Side-chain changes in a minibinder against a Moraxella arylsulfatase

This site on a Moraxella arylsulfatase poses a problem of mixed chemistry. Its strands display aromatic and aliphatic side chains, while the neighboring loops carry several charged groups. A binder has to cover the nonpolar surface while leaving those charges either paired or in water.

Target sequence, possibly one domain of the enzyme: MNAITEVHSIADVELMLPNLGYVAGDADGIVTIGGVPARREMVVFNMDLSVHSRFYSLDNGHYLINNLDPNQQYLIMARDLPPSDGVERYEPATWDYVTPMSDKTQAEQMELWQSWQT

Starting minibinder, 92 residues: NEDVEDDTGTPEGLKYALKRLMYFLIKILLEDAPVEVKEKKLKRLKKKYEKYKAKIAEFGLSPSSPQGKSLRMAKLIINKVERVLEEEKRAQ

The two are predicted to dock like this:
Amino acid sequence: MNAITEVHSIADVELMLPNLGYVAGDADGIVTIGGVPARREMVVFNMDLSVHSRFYSLDNGHYLINNLDPNQQYLIMARDLPPSDGVERYEPATWDYVTPMSDKTQAEQMELWQSWQT
Amino acid sequence: NEDVEDDTGTPEGLKYALKRLMYFLIKILLEDAPVEVKEKKLKRLKKKYEKYKAKIAEFGLSPSSPQGKSLRMAKLIINKVERVLEEEKRAQ
């Protein structure tokens, strides 16, 4: 084993790795409006604050954000809906320094996503 | 809205105040509004940033605490907003 091959191989592997990182909103981590589970747009930012991707939660507040690099961190925001009376301010919808999970294959992630759509 | 008074009398309340601060700072990046409107919002949010920074020091919270980490993130967002607004002004 030589160091040149390992360095080149490691860099190539990171460039070629499928983005299997994901963030799942389940249980206490679902999105809500005024404590009620809701569909909201999720915006994922890279740490340089460029937009990585956008997703929607389900009406029941569950979400699965996929195609993330598990070796990176992200800033995630659930966007406001127009306020009916201003209650949206009681639910901070920003998560900073989020490290994706990497414990599921793409198929397992889809099974999880589908399990919330009964 | 960003004008709702936060509860910074406890470390836990400060944690939520910082999450709301980050939220409204990010909204400036995403909204389609005149630069002047965005600058006014940023000015108000920067005053809250300084208030919360002082509260962190008052509570003796470390940079590695949730509040300290969120304060650092808020500063990064402020810097990004300032750069974006400067570019928008130059393009006018």

Nothing here is measured in a laboratory: the structures are predicted, and each effect is judged from a model's assessment of the interface.

The starting design, which serves as the first lead, meets the target mainly through helices 1 and 3. Helix 1 reaches from target Pro92 and Asp96 across to Phe45, and helix 3 lies against target Met47, Leu49 and Tyr97. Every change is in the binder, and each variant is built on the current lead and compared with it.

Variant 1. Phe24Glu is computed to be unfavorable. Neither residue makes a steady target contact from this helix 1 position, so the contacts do not explain the loss. The ring may support the binder's own packing, and Phe24 stays.

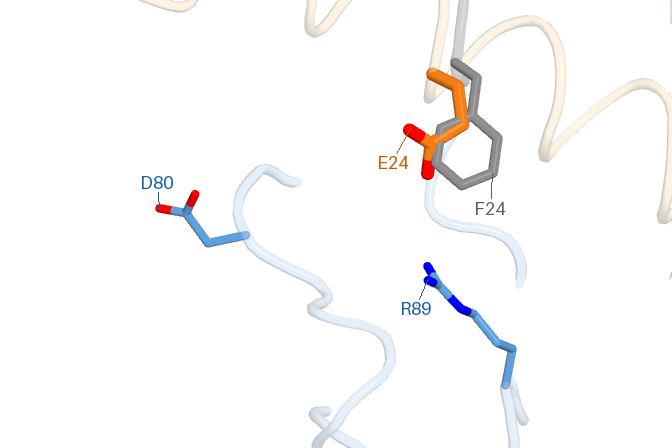
Phe24Glu near target Asp80 and Arg89, with the old side chain gray, the new one orange and target residues blue. Each close-up shows one of several predicted models, with close polar atoms joined by dashes; a bond that most other predictions lack is treated as absent in the text.

Variant 2. Phe24Gln gives a far poorer predicted binder, which the model cannot place on the target with confidence. Since neutral glutamine also fares badly, removal of the aromatic ring is a likelier common cause than the charge of glutamate. The current lead keeps Phe24.

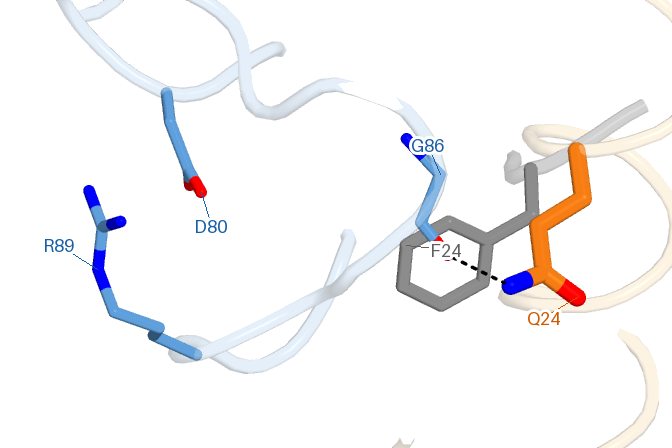
Phe24Gln near target Asp80, Gly86 and Arg89.

Variant 3. With Met22Arg, the design is much less likely to bind, by the model. In the current lead, this helix 1 methionine rests against target Thr94 and Asp96. Arginine could in principle pair with the aspartate, but no reliable complex emerges, perhaps because its broad, charged tip does not fit. The change is dropped.

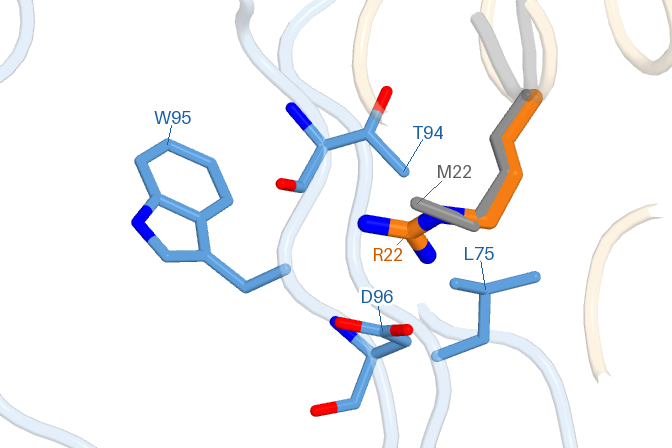
Met22Arg overlaid on the earlier pose, with target Leu75, Thr94, Trp95 and Asp96.

Variant 4. The Met22Lys variant is expected to be a weaker binder and is set aside. Lysine forms a salt bridge with target Asp96 but gives up the packing against Thr94. Binder Lys19 loses both its contact with target Pro92 and its hydrogen bond to the Thr94 backbone, while binder Tyr23 trades target Ala93 for Pro92 and a hydrogen bond to Glu88. The new charge pair apparently does not repay this rearrangement.

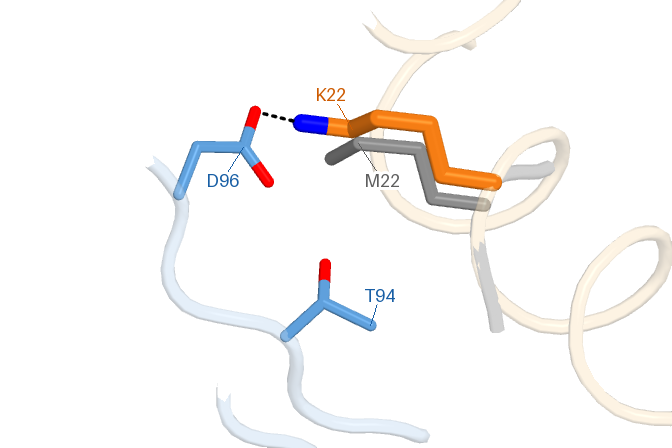
Met22Lys beside target Thr94 and Asp96.

Variant 5. Met22Leu is computed to be strongly unfavorable, leaving no trustworthy bound arrangement. Leucine is nonpolar and close to methionine in size, so hydrophobicity alone seems insufficient. The space against target Thr94 and Asp96 may need a slim, unbranched, neutral chain, which would also fit the smaller penalty for lysine. Met22 stays.

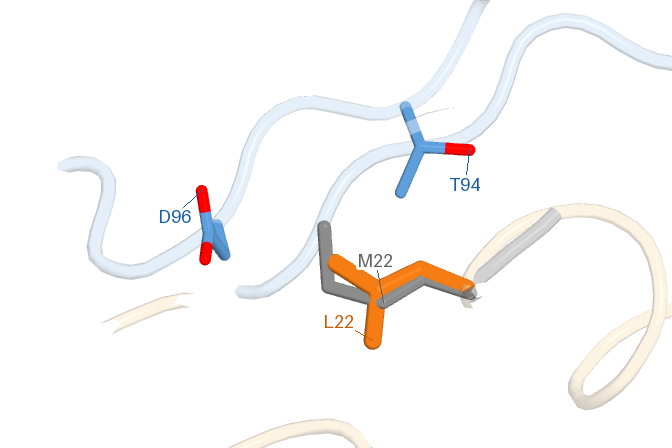
Met22Leu superimposed on the earlier pose, beside target Thr94 and Asp96.

Variant 6. Val4Asp makes a much poorer predicted binder and is not kept. Val4, in the binder's N-terminal loop, leans on target Arg89. Aspartate looks like a natural partner for arginine, yet the model finds no convincing complex. The valine's nonpolar contact may matter more than a possible salt bridge from a flexible loop.

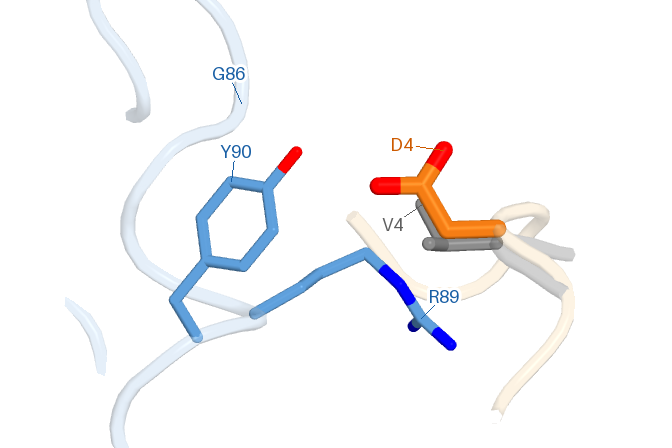
Val4Asp overlaid on the earlier pose, with target Gly86, Arg89 and Tyr90.

Variant 7. Asn1His leaves predicted binding about the same. The terminal asparagine only grazes target Arg89, and histidine has no lasting contact. Target Pro92 passes from binder Lys19 to Arg20, and binder Tyr23 loses target Ala93, with no evident net effect. The current lead is unchanged.

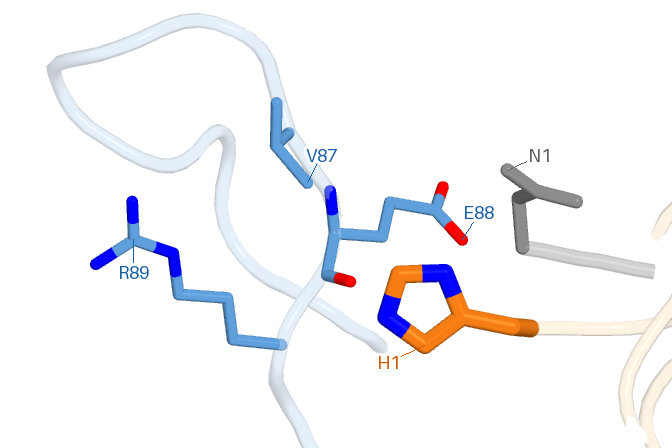
Asn1His near target Val87, Glu88 and Arg89.

Variant 8. By the model, Lys19Glu makes binding far less likely. On helix 1, Lys19 lies against target Pro92, hydrogen-bonds to the backbone of Thr94 and forms a salt bridge with Asp96. Glutamate cannot donate that hydrogen bond and would face a like charge, which plausibly explains why the variant has no dependable placement. Lys19 is retained.

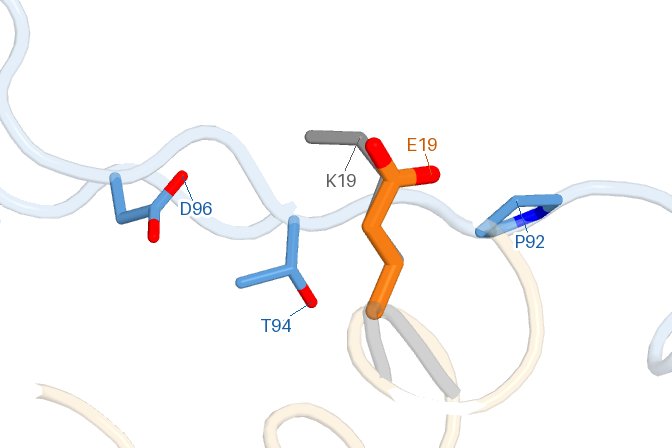
Lys19Glu placed on the earlier pose, with target Pro92, Thr94 and Asp96.

Variant 9. Arg72His is computed to be favorable, and this variant becomes the current lead. Both side chains merely brush target Tyr97 from helix 3. Elsewhere, binder Met73 gains contact with target Leu75, binder Arg20 replaces Lys19 against target Pro92, and binder Tyr23 loses target Ala93. The last two shifts also occur in variant 7 without benefit, so the added nonpolar packing of Met73 is the more plausible contributor.

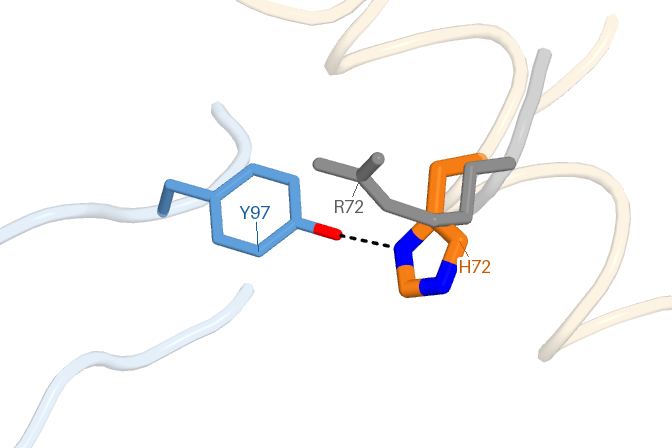
Arg72His beside target Tyr97.

Variant 10. Met22Asn and Leu30Ser together yield a far poorer predicted binder, with no credible docking. In the current lead, Met22 contacts target Thr94 and Asp96, and Leu30, further along helix 1, covers target Phe45 and Arg79. Short polar residues probably sacrifice packing at both places, although their shares of the loss cannot be separated. Neither is kept.

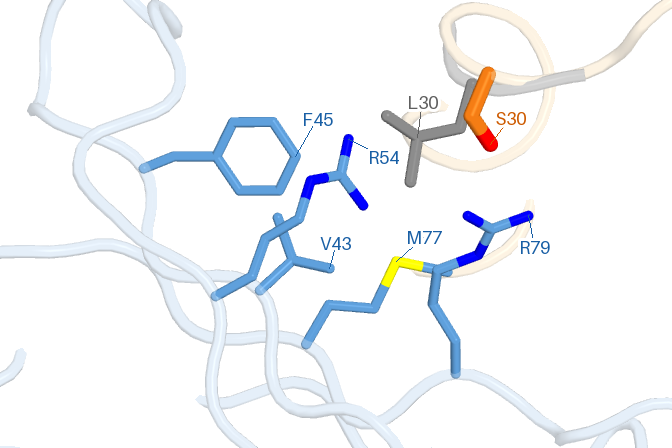
Leu30Ser overlaid on the earlier pose, with target Val43, Phe45, Met77 and Arg79.

Variant 11. The Leu30Asp variant is expected to be a much weaker binder, and its position on the target is uncertain. Although target Arg79 offers a positive charge, aspartate would also bring a carboxylate up to the ring of Phe45. That likely costs both packing and hydration, and Leu30 stays.

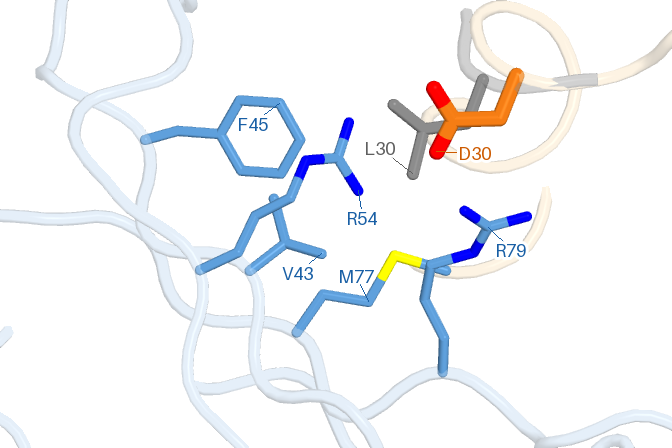
Leu30Asp superimposed on the earlier pose, with target Val43, Phe45, Arg54 and Arg79.

Variant 12. Ile26Gln is computed to be highly unfavorable and is discarded. Ile26 projects from helix 1 onto target Phe45, Leu75 and Met77, a wholly nonpolar patch on the strands. The model gives no reliable complex for glutamine, whose amide would presumably shed water there without finding hydrogen-bond partners among those side chains.

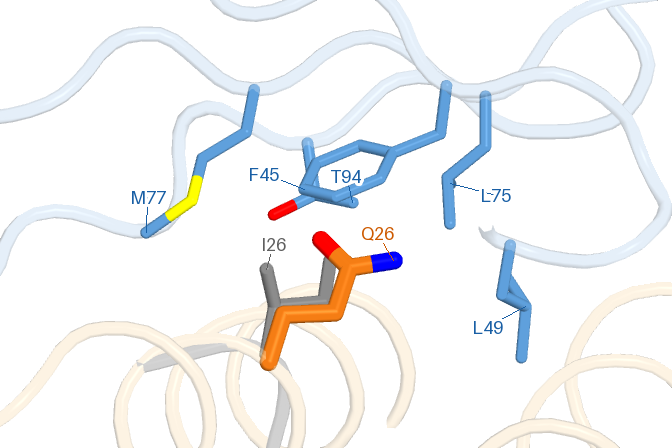
Ile26Gln placed on the earlier pose, with target Phe45, Leu75 and Met77.

Variant 13. His72Leu leaves the design less likely to bind, by the model. Histidine only skims target Tyr97, whereas leucine meets target Leu20, Leu68 and Asp69 in a different binding arrangement. An extra hydrophobic side chain at this edge may encourage a competing placement. The current lead keeps His72.

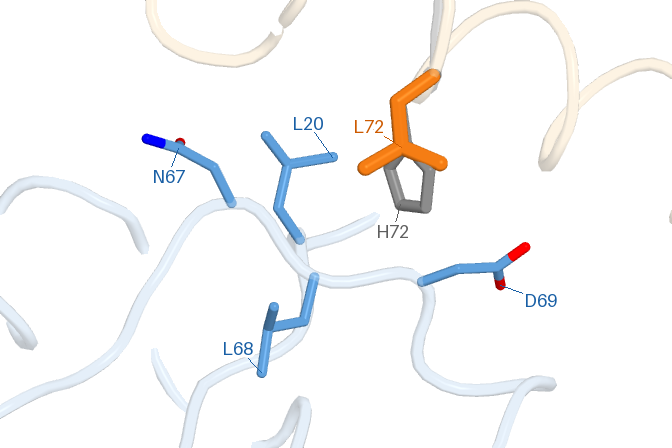
His72Leu with the old binder laid onto the new pose, near target Leu20, Leu68 and Asp69.

Variant 14. Combining Tyr23Arg with Met73Val gives a much poorer predicted binder that the model cannot dock convincingly. In the current lead, Tyr23 on helix 1 contacts target Met77, Tyr90 and Pro92, while Met73 on helix 3 reaches target Met47, Leu75 and Tyr97. Exchanging a ring for a charge, shortening the methionine, or both could be responsible. Both changes are dropped.

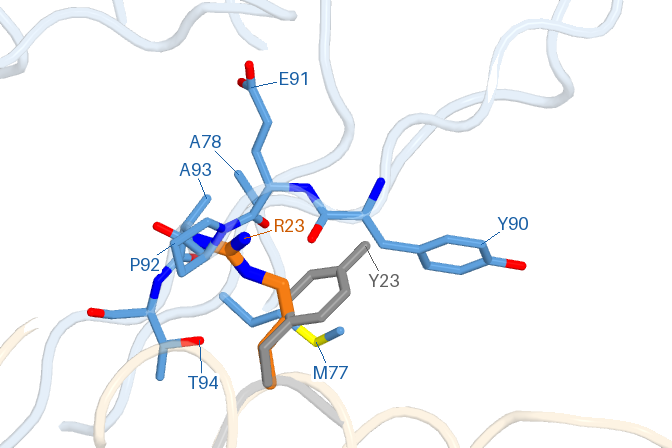
Tyr23Arg overlaid on the earlier pose, with target Met77, Tyr90, Pro92 and Ala93.

Variant 15. With Leu76Tyr, the design is expected to be a far weaker binder, and no secure placement is found. Leu76 on helix 3 has only a glancing contact with target Leu49, so lost contacts explain little. The larger ring may crowd the interface or disturb the binder's own helices. Leu76 is retained.

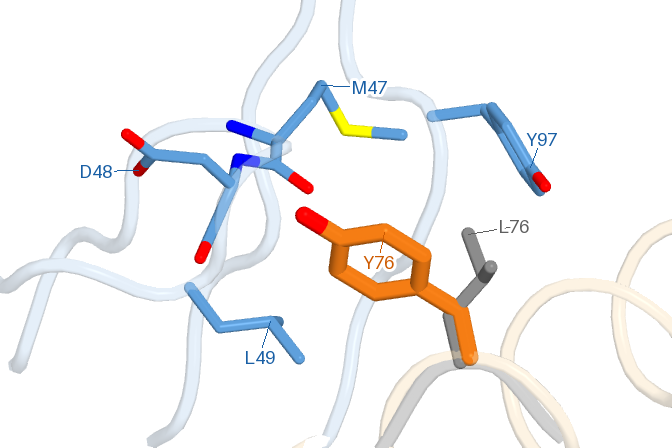
Leu76Tyr superimposed on the earlier pose, with target Met47, Asp48, Leu49 and Tyr97.

Variant 16. Lys80Trp is computed to be very unfavorable, with no well-defined complex. Lys80 on helix 3 lies against target Leu49, and lysine can make such a contact with its methylene groups while its charge stays in water. A rigid indole may be too bulky for that role. Lys80 stays.

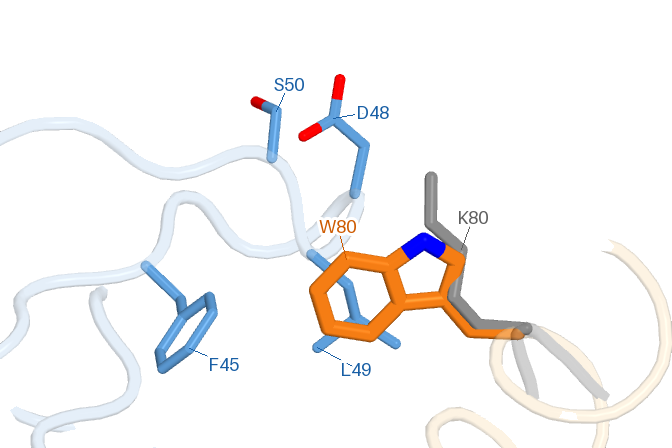
Lys80Trp placed on the earlier pose, with target Phe45, Asp48, Leu49 and Ser50.

Variant 17. Glu31Ser produces a better predicted binder, which becomes the current lead. Neither residue holds a target contact from this loop after helix 1, so the contacts offer no explanation. Serine might suit the turn out of the helix, or removing a negative charge might help at a distance.

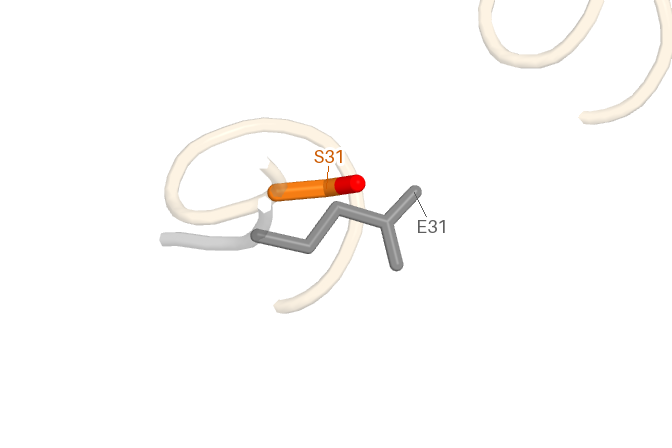
Glu31Ser, with no target residue close enough to be drawn.

Variant 18. Arg20Val and Ile26Leu together make binding more likely, by the model, and both join the current lead. These helix 1 positions keep their partners: target Pro92 for Val20, and target Phe45, Leu75 and Met77 for Leu26. Binder Leu30 now also reaches target Val43, binder Ile77 reaches target Leu75, and binder Lys69 gains a backbone hydrogen bond with target Tyr97. Both helices seem to seat more closely, but neither change can be credited alone.

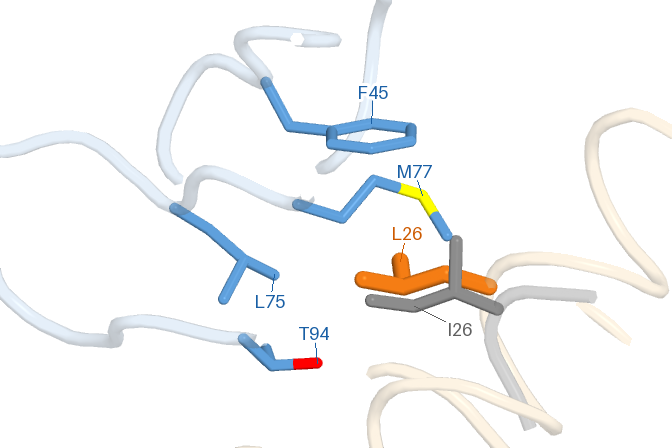
Ile26Leu among target Phe45, Leu75, Met77 and Thr94.

Variant 19. Val20Thr is computed to be roughly neutral. Threonine has nearly the shape of valine and rests on target Pro92 as well, suggesting that this contact tolerates a hydroxyl group. Val20 is kept.

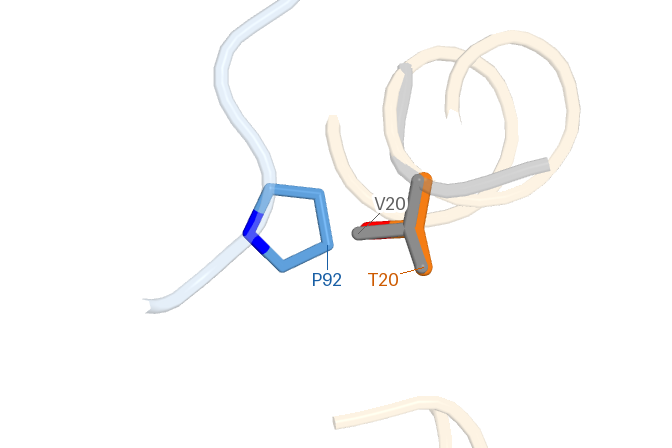
Val20Thr beside target Pro92.

The best design of the series is variant 18, which carries Arg20Val, Ile26Leu, Glu31Ser and Arg72His. It is a far better predicted binder than the start, and its interface is modelled with confidence.

Final sequence: NEDVEDDTGTPEGLKYALKVLMYFLLKILLSDAPVEVKEKKLKRLKKKYEKYKAKIAEFGLSPSSPQGKSLHMAKLIINKVERVLEEEKRAQ

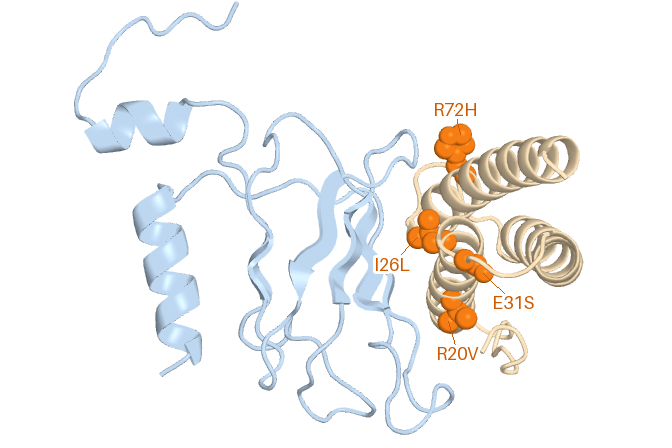
The final complex, with the target pale blue, the binder pale orange and the side chains that differ from the start as orange spheres.

Against this target, the predictions favor a nonpolar binder face spread over two helices. On helix 1, Leu26 covers target Phe45, Leu75 and Met77, Leu30 covers target Val43, Phe45 and Arg79, and Tyr23 lies against target Met77, Pro92 and Ala93. On helix 3, Met73 and Ile77 extend the cover to target Met47, Leu49 and Tyr97. The case for binder Tyr23, Met73 and Ile77 rests mainly on contacts, since none is changed alone.

Around target Asp96, the model favors a positive charge at binder position 19 and a slim, neutral methionine at 22, while binder Ser70 supplies a hydrogen bond. It also prefers to keep binder Val4 and Phe24, the latter touching target Pro92 in the final complex. At the binder's margins it favors serine at 31 and histidine at 72, and accepts valine or threonine at 20.

The predictions argue against polar side chains at binder positions 24, 26 and 30, acidic ones at 4 and 19, leucine at 22 or 72, and large rings at 76 and 80. They also disfavor trading a nonpolar contact for a charge simply because the target has an opposite charge nearby.